The target is a zinc-dependent phospholipase C family protein from a Candidatus Woesearchaeota archaeon. Its binding site is largely helical, with charged side chains surrounding a few hydrophobic ones.

Target sequence: MKYLFLLIILLITPSAYAWKFETHQNIIETIYINLPQENQQSLNLTKLKEGSIIPDKDFKDNKKHHYPYSLTEAQKWLNNDTDLSINLGIASHYITDSFVAPHNIKKESYNLHSMFENQVKSYYPMVNCNNQTFTLIDLSKGVKNSKDWYVWLKTKDKKIPEKEVDEGAQFLFSIILNKLSATCKNLQAEVKEIPYFTANKIIFSFIVLSIGLYFLKN

Starting binder, a 121-residue nanobody: QVQLVESGGGSVQAGGSLRLSCAASGYIDSILAMAWFRQAPGKGDERVAVIVVKSGGTNYADSVKGRFTISQDNAKNTVYLQMNSLKPEDTALYYCASRAPKPGGHSKWNWGQGTQVTVSS

Folding the sequences together gives this model.
């Protein structure tokens, strides 16, 4: 009973160089909805999302969430085909955490670290079919130095962590397509967004285009 | 709920082996992960080994990697910890734990009572 007290404290200690649970889940959800239909049918989204938080929730192996250790962990879980959806989720965590810029370098306050990660807590990344294919060995290409962190400290620009999430998600999408031997379909990014915000943006875009076309005619 | 009963603890000389068992009963169908933790005198809890029940995949603390093996027998709803090459610093109370997903929140580990392991030099 006395050590349950210490365990509770440890369980609520935030990660130093990791995306939040919600960010990991949003990434793997984005990948899922952009997969071909046959691959969506063979996978389980609930299991993918649960797997994507296991390294933070169950393993607590934060030292292994960044390159080069993340390569070994991601490969291990990608190569486990038993109940594949859980394992793809687990692998996705190690892959996308490798794209997080190092932060907590000069003893910056915890609130700044949390703010950086919180800017992408509700963010759904962009992924596309592209002409670049990656293998897991290419994970080292995602390694960040502290440059993004120092620029962010000056600007607080959410586009900085959003770009890191987008880069990780795009890399992950390539890895998962290859794992599944799947053909990428160029689905529109708007399909994956929250419907009521997406609907408003689409309507606004048509209004702006219509206004622009009107002024061009007149 | 889930009930967890540990067994297999005891005393052994350094270099020896022990096998811990954890039998799970009750509402077990939703268990996502099973784990072994240990508590040594004067130290906090250490996560020793985790198994993802559905996939069979495992994760180990660095202090035990290569010496300890977590495994499962799903037919018996039992998780094992095979402990080889035991050292005096492995002396601890070993706890079995389980975790199921919780919609919209963070689930907690559900704990067993613990089993004592003592390694003498």
């Amino acid at each position: 009973m006395k050590y349950l007290f210490l365990l509770i404290i440890l369980l609520i200690t935030p990660s130093a160089y990791a995306w939040k649970f919600e960010t990991h889940q949003n990434i793997i959800e984005t990948i899922y909805i952009n997969l071909p239909q046959e691959n969506q049918q063979s996978l389980n989204l609930t299991k993918l999302k649960e797997g994507s938080i296991i390294p933070d929730k169950d393993f607590k192996d934060n030292k292994k969430h960044h390159y080069p250790y993340s390569l070994t962990e991601a490969q291990k879980w990608l190569n486990n085909d038993t109940d594949l959806s859980i394992n793809l989720g687990i692998a996705s965590h190690y892959i996308t955490d490798s794209f997080v810029a190092p932060h907590n370098i000069k003893k910056e306050s915890y609130n700044l670290h949390s703010m950086f990660e919180n800017q992408v807590k509700s963010y759904y990344p962009m992924v596309n079919c592209n002409n670049q294919t990656f293998t897991l060995i290419d994970l080292s290409k995602g390694v960040k130095n502290s440059k993004d962190w120092y620029v962010w400290l000056k600007t607080k620009d959410k586009k900085i962590p959003e770009k890191e999430v987008d880069e990780g998600a795009q890399f992950l999408f390539s890895i998962i397509l290859n794992k599944l031997s799947a053909t990428c379909k160029n689905l529109q990014a708007e399909v994956k967004e929250i419907p009521y915000f997406t609907a408003n943006k689409i309507i606004f875009s048509f209004i702006v285009l219509s206004i622009g076309l009107y002024f061009l005619k007149n | 709920q889930v009930q967890l009963v540990e067994s297999g603890g005891g005393s052994v000389q350094a270099g020896g082996s022990l096998r811990l068992s954890c039998a799970a009963s009750g509402y077990i169908d939703s268990i996502l992960a099973m784990a072994w933790f240990r508590q040594a005198p004067g130290k906090g809890d250490e996560r020793v080994a985790v198994i993802v029940v559905k996939s069979g995949g495992t994760n180990y603390a660095d202090s035990v990697k290569g010496r300890f093996t977590i495994s499962q027998d799903n037919a018996k709803n039992t998780v094992y910890l095979q402990m080889n090459s035991l050292k005096p610093e492995d002396t601890a109370l070993y706890y079995c734990a389980s975790r199921a997903p919780k919609p919209g929140g963070h689930s907690k580990w559900n704990w067993g009572q613990g089993t004592q392991v003592t390694v003498s030099s």

Residues are numbered sequentially along each chain, not by an antibody scheme. Nothing was measured: all structures and effects on binding were computed. Each variant was built on the best design so far, the baseline, and compared with it.

## Variant 1: positions 52 and 106

The binder bearing valine 52 to isoleucine and histidine 106 to asparagine was predicted to underperform the baseline. In CDR2, Val52 had rested against target Ile54, Phe59 and Trp77; in CDR3, His106 had met target Phe21 and Lys57. No reliable pose emerged, and either mutation could have been responsible.

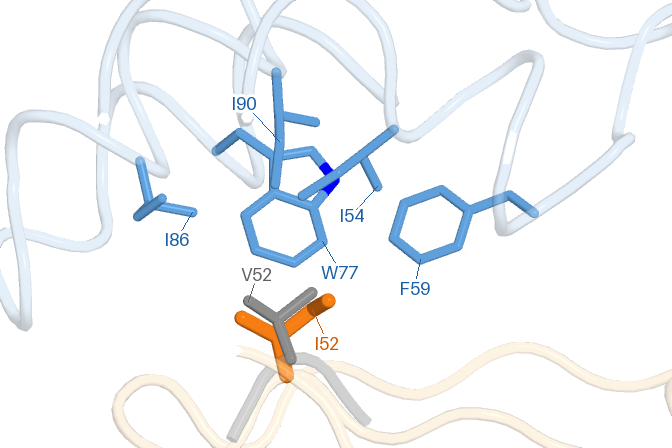
Valine 52 to isoleucine near target Ile54, Phe59 and Trp77, with the old side chain gray, the new one orange and target residues blue. Throughout, dashed lines are the polar contacts of just the one model drawn; some don't hold up in repeat predictions, and the text doesn't count them.

## Variant 2: position 99

Arginine 99 to tryptophan was expected to weaken the complex greatly. This CDR3 arginine had formed a salt bridge with target Asp58, despite lying near positive Lys57. The variant could not be placed confidently, plausibly because a bulky neutral ring cannot replace that charge pair.

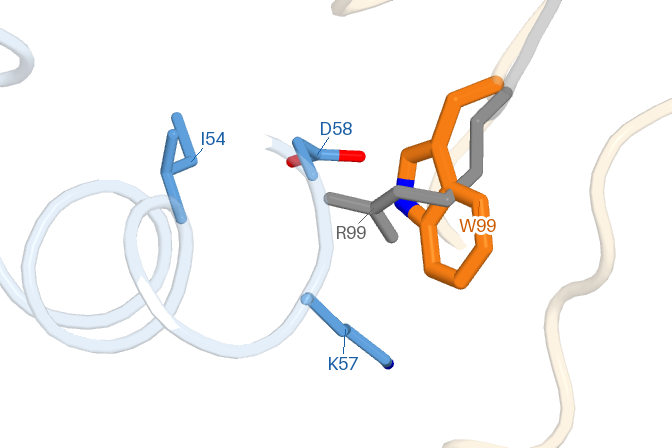
Arginine 99 to tryptophan, overlaid on the earlier pose, with target Lys57 and Asp58.

## Variant 3: positions 55, 99 and 101

For serine 55 to alanine, arginine 99 to valine and proline 101 to leucine, the predicted verdict was strongly unfavorable. Ser55 in CDR2 had hydrogen-bonded to target Asn87, and Pro101 in CDR3 had touched target Glu50. The pose became uncertain. Removing both a hydroxyl and the salt-bridging arginine probably hurt, but the effects could not be separated.

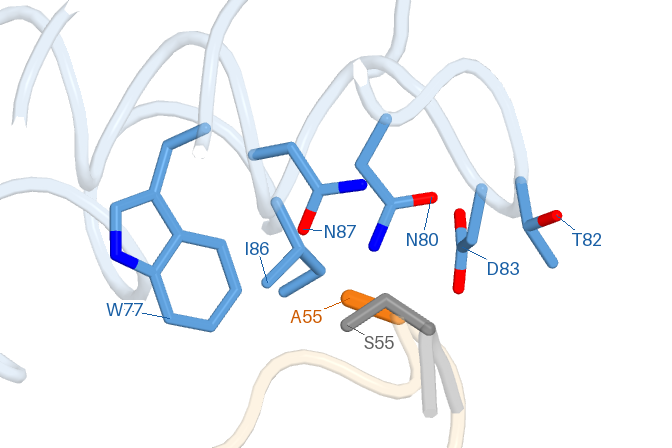
Serine 55 to alanine, overlaid on the earlier pose, with target Asp83 and Asn87.

## Variant 4: position 106

The histidine 106 to asparagine variant was predicted to bind less avidly than the baseline. No dependable pose was found, and the smaller amide may have covered target Phe21 and Lys57 less well than the ring. This mutation alone could therefore account for the first variant's setback.

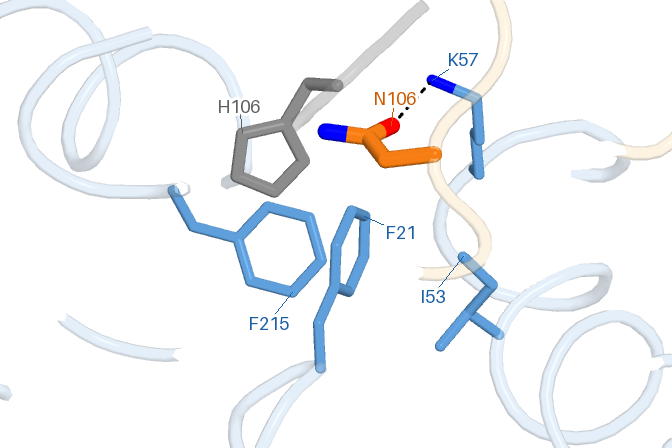
Histidine 106 to asparagine near target Phe21 and Lys57.

## Variant 5: position 33

With alanine 33 to valine, the binder outperformed the baseline in the prediction and replaced it. This CDR1 residue went from grazing target Asp58 to packing against it, suggesting that two extra methyl groups filled a gap. Binder Val52 lost contact with target Ile54, and binder Arg99 stopped packing against Asp58 but kept its salt bridge.

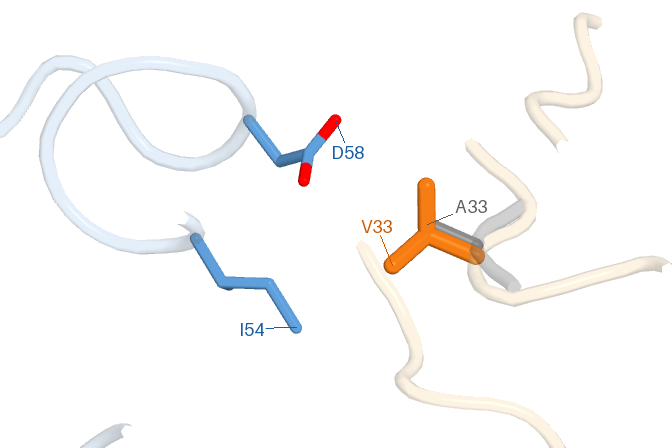
Alanine 33 to valine near target Ile54 and Asp58.

## Variant 6: position 101

Proline 101 to alanine was expected to leave binding essentially unchanged, and was not kept. Alanine only brushed target Glu50, so the proline's closer contact had apparently contributed little.

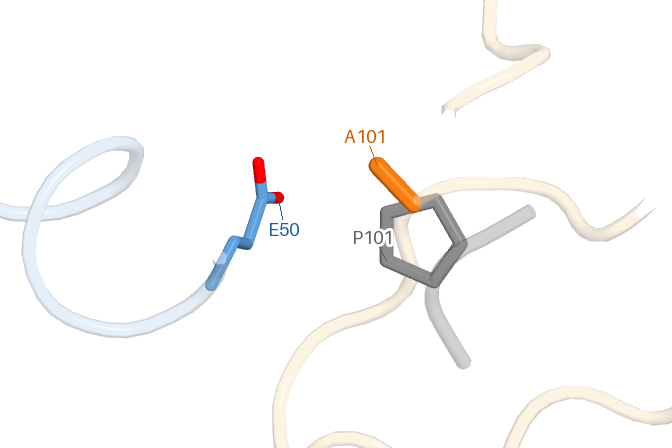
Proline 101 to alanine beside target Glu50, with the old binder overlaid on the new pose.

## Variant 7: position 99

For arginine 99 to aspartate, the computed verdict was sharply unfavorable. No trustworthy pose remained. Reversing the charge might have suited target Lys57, but would replace attraction to target Asp58 with repulsion. Every replacement of this arginine had removed the positive charge, pointing to the salt bridge as an anchor.

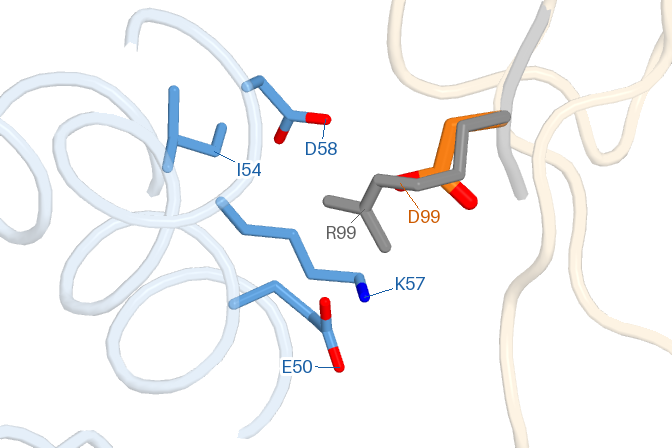
Arginine 99 to aspartate, overlaid on the earlier pose, with target Glu50, Lys57 and Asp58.

## Variant 8: positions 54 and 101

The variant combining lysine 54 to serine and proline 101 to leucine was predicted to bind more avidly, and became the baseline. In CDR2, Ser54 added a hydrogen bond to target Asp83, which lysine had merely leaned on. Leu101 reached target Thr46 as well as Glu50, and binder Arg99 gained a salt bridge to Glu50. Either mutation, or both, could have helped.

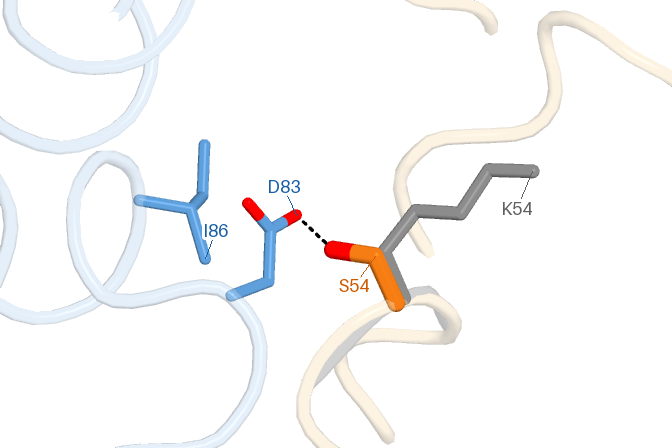
Lysine 54 to serine near target Asp83 and Ile86.

## Variant 9: position 55

The binder carrying serine 55 to isoleucine fell short of the baseline in the model. Isoleucine touched target Trp77, Thr82, Asp83 and Asn87, but the backbone hydrogen bond to target Asn80 and the side-chain bond to Asn87 disappeared. Binder Val52 also left target Trp77 and Ile86. Added packing apparently did not repay these losses.

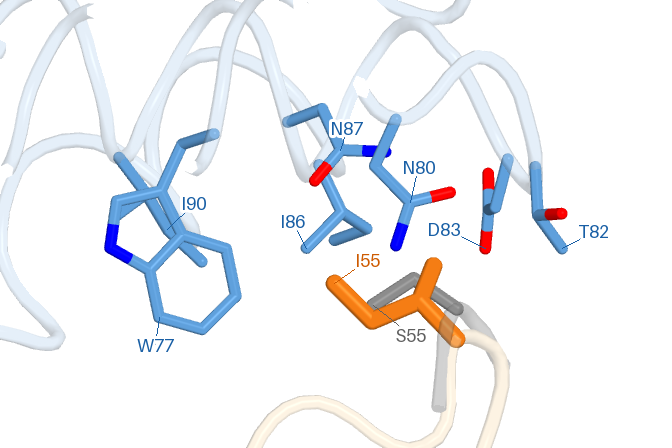
Serine 55 to isoleucine among target Trp77, Asn80, Asp83 and Asn87.

## Variant 10: position 50

Valine 50 to histidine was expected to weaken the complex severely. Val50 in CDR2 had nestled against target Asp58 and Phe59. The variant had no convincing pose, perhaps because a larger, polar ring did not fit there.

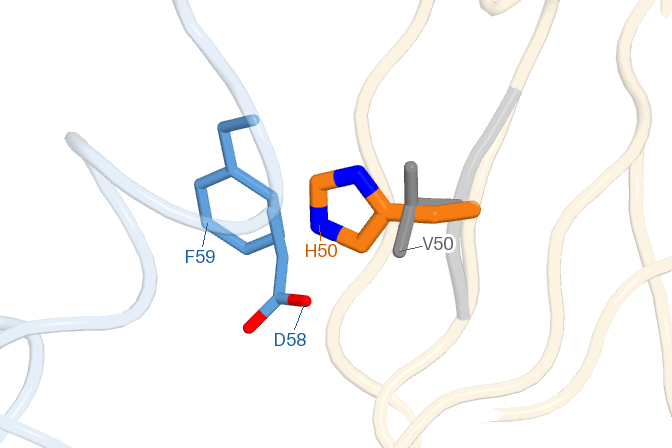
Valine 50 to histidine, overlaid on the earlier pose, with target Asp58 and Phe59.

## Variant 11: positions 33, 55 and 101

For valine 33 to tryptophan, serine 55 to proline and leucine 101 to valine, the modelled verdict was heavily unfavorable. The binder's placement was unresolved. Tryptophan may have crowded target Asp58, proline lacks serine's hydrogen-bond donors, and valine has less reach toward target Thr46. None could be singled out.

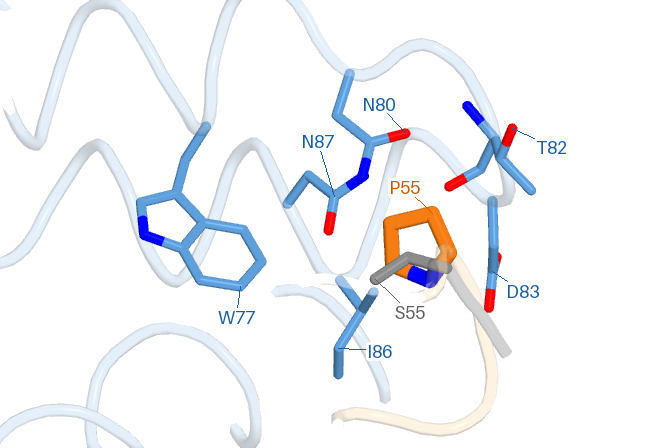
Serine 55 to proline, overlaid on the earlier pose, with target Asn80 and Asn87.

## Variant 12: position 57

The glycine 57 to aspartate variant was predicted to bind far less avidly. This CDR2 glycine had only skimmed target Trp77 and Asn80; aspartate packed against the first and hydrogen-bonded to the second. However, binder Val52 lost target Trp77 and Ile86, and framework Arg47 stopped packing against target Phe59. The new side chain seemed to disturb existing contacts.

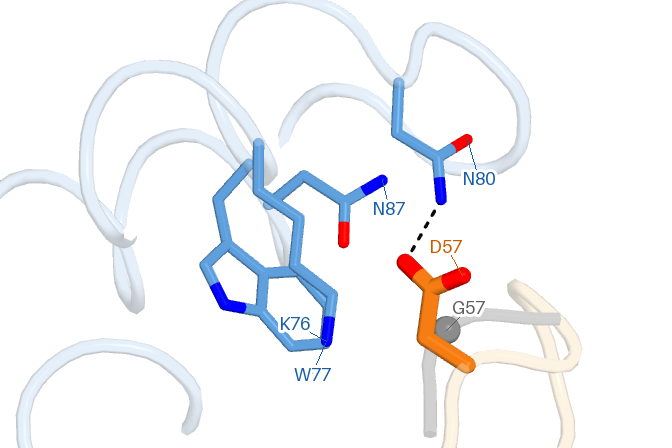
Glycine 57 to aspartate near target Trp77 and Asn80.

## Variant 13: positions 28, 102 and 109

The binder bearing isoleucine 28 to threonine, lysine 102 to serine and tryptophan 109 to tyrosine was predicted to outperform the baseline, and took its place. In CDR3, Tyr109 offered target Asp58 a hydrogen bond where tryptophan had only packed, and the Ser102 backbone bonded to target Glu50, which lysine had scarcely touched. The backbones of binder Gly105 and Ser107 also bonded to target Lys57. Position 28 in CDR1 made no lasting contact either way. The gain belonged to the mutations as a set.

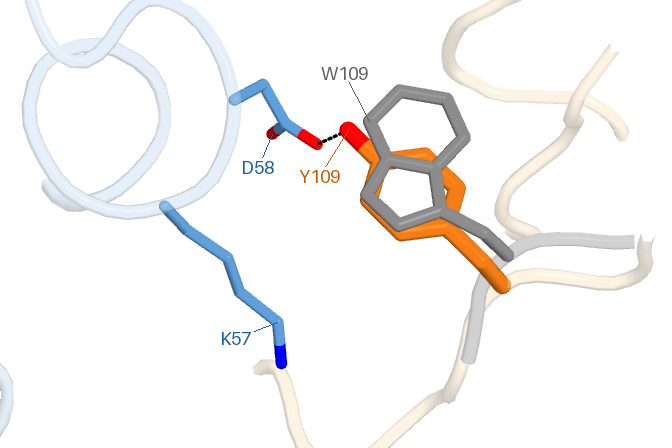
Tryptophan 109 to tyrosine near target Lys57 and Asp58.

## Variant 14: positions 50, 59 and 102

Valine 50 to arginine, asparagine 59 to leucine and serine 102 to asparagine were together expected to weaken the complex drastically. Asn59 in CDR2 had contacted target Phe59 and hydrogen-bonded to target Asp61. The binder adopted a different pose, with Arg50 and Leu59 grazing target Leu187 and Asn102 making no stable contact. Like histidine, arginine may have been too large and polar for position 50, though it was not tested alone.

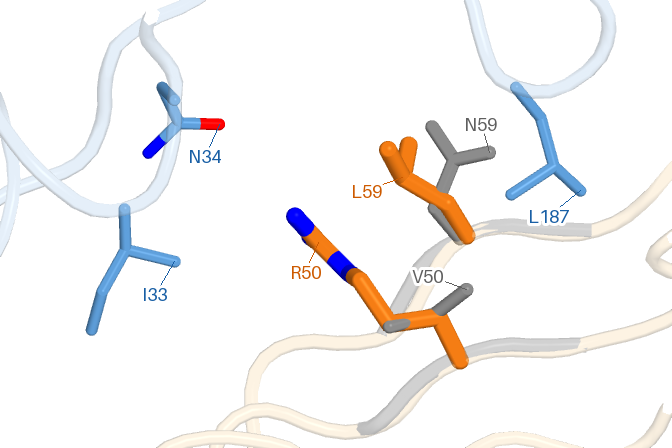
Asparagine 59 to leucine and valine 50 to arginine near target Ile33, Asn34 and Leu187, with the old binder overlaid on the new pose.

## Variant 15: positions 57 and 106

For glycine 57 to serine with histidine 106 to asparagine, the predicted verdict was unfavorable. Ser57 met target Trp77, while Asn106 touched target Ile53 and hydrogen-bonded to target Lys57. But the pose shifted, separating binder Val52 from Trp77 and breaking binder Ser54's bond to target Asp83. Both positions had already proved sensitive, so either could have contributed.

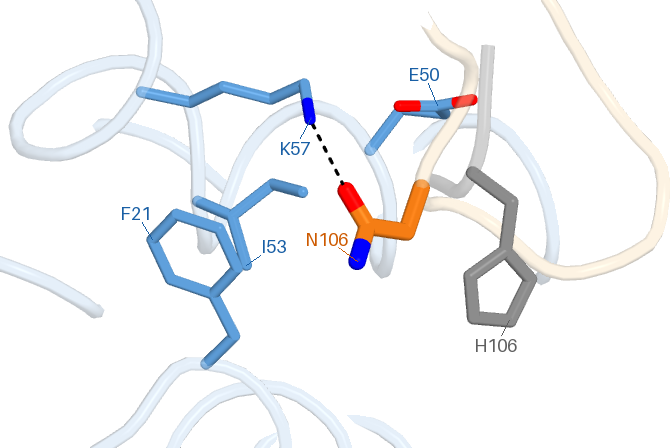
Histidine 106 to asparagine near target Ile53 and Lys57.

## Variant 16: positions 32 and 100

The variant with leucine 32 to serine and alanine 100 to glycine was expected to bind about as well as the baseline, which stayed. In CDR1, Ser32 gave up packing against target Ile54 and Ile86 but hydrogen-bonded to target Glu50, while binder Val33 picked up Ile54. Position 100 in CDR3 remained marginal to the interface. Gains and losses apparently balanced.

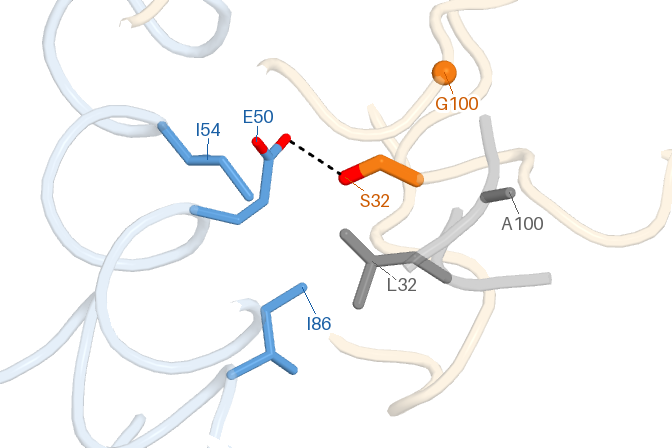
Leucine 32 to serine and alanine 100 to glycine near target Glu50, Ile54 and Ile86.

## Variant 17: position 57

With glycine 57 to tryptophan, the binder was predicted to underperform the baseline by a wide margin. The ring lay against target Phe59 and Trp77, but binder Ser55 lost its hydrogen bonds to target Asn80 and Asn87, and binder Thr58 lost its backbone bond to target Lys76. Every side chain tried here accompanied lost CDR2 contacts, suggesting that the loop needed glycine's small size or flexibility.

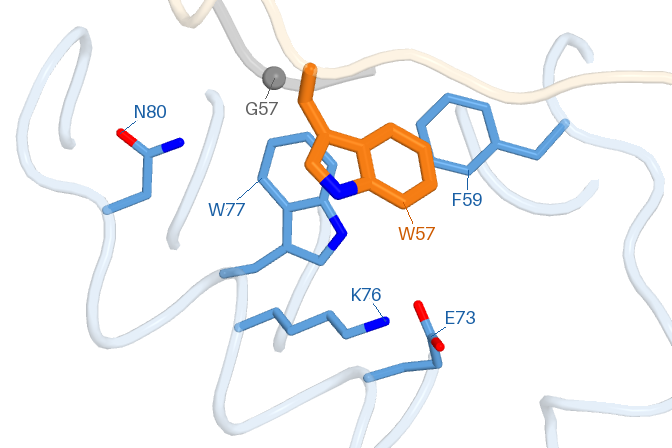
Glycine 57 to tryptophan near target Phe59, Lys76, Trp77 and Asn80.

## The resulting design

Variant 13 was the best overall, with a confidently modelled interface and far better predicted binding than the start. It carried Thr28, Val33, Ser54, Leu101, Ser102 and Tyr109.

Final sequence: QVQLVESGGGSVQAGGSLRLSCAASGYTDSILVMAWFRQAPGKGDERVAVIVVSSGGTNYADSVKGRFTISQDNAKNTVYLQMNSLKPEDTALYYCASRALSPGGHSKYNWGQGTQVTVSS

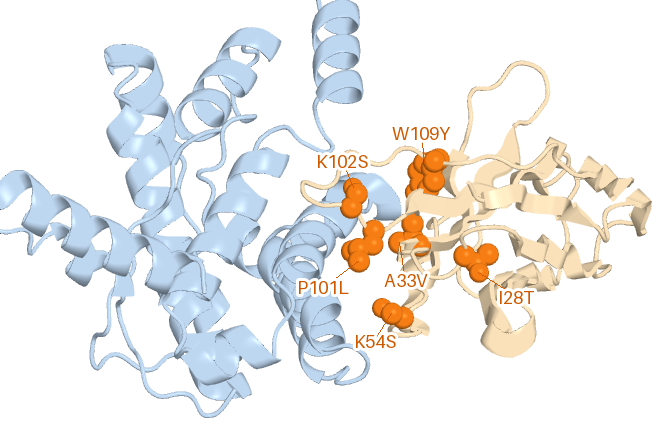
The final complex, with the target pale blue, the binder pale orange and the mutated side chains as orange spheres.

Against this target, the predictions favored a positive Arg99 bridging target Glu50 and Asp58, and compact hydrophobic valines at binder positions 33, 50 and 52 against target Asp58, Phe59 and Trp77. In CDR2 they favored a small hydrogen-bonding Ser55 facing target Asn80 and Asn87, with glycine at 57. Binder Ser54, Leu101, Ser102 and Tyr109 added polar bonds or packing, though each was supported only in combination. Positions 32 and 100 appeared tolerant.

The predictions argued against removing the charge at binder position 99, putting large polar residues at 50, adding bulk at 55 or 57, and exchanging His106 for asparagine. Above all, they disfavored new contacts that came at the cost of CDR2's existing fit.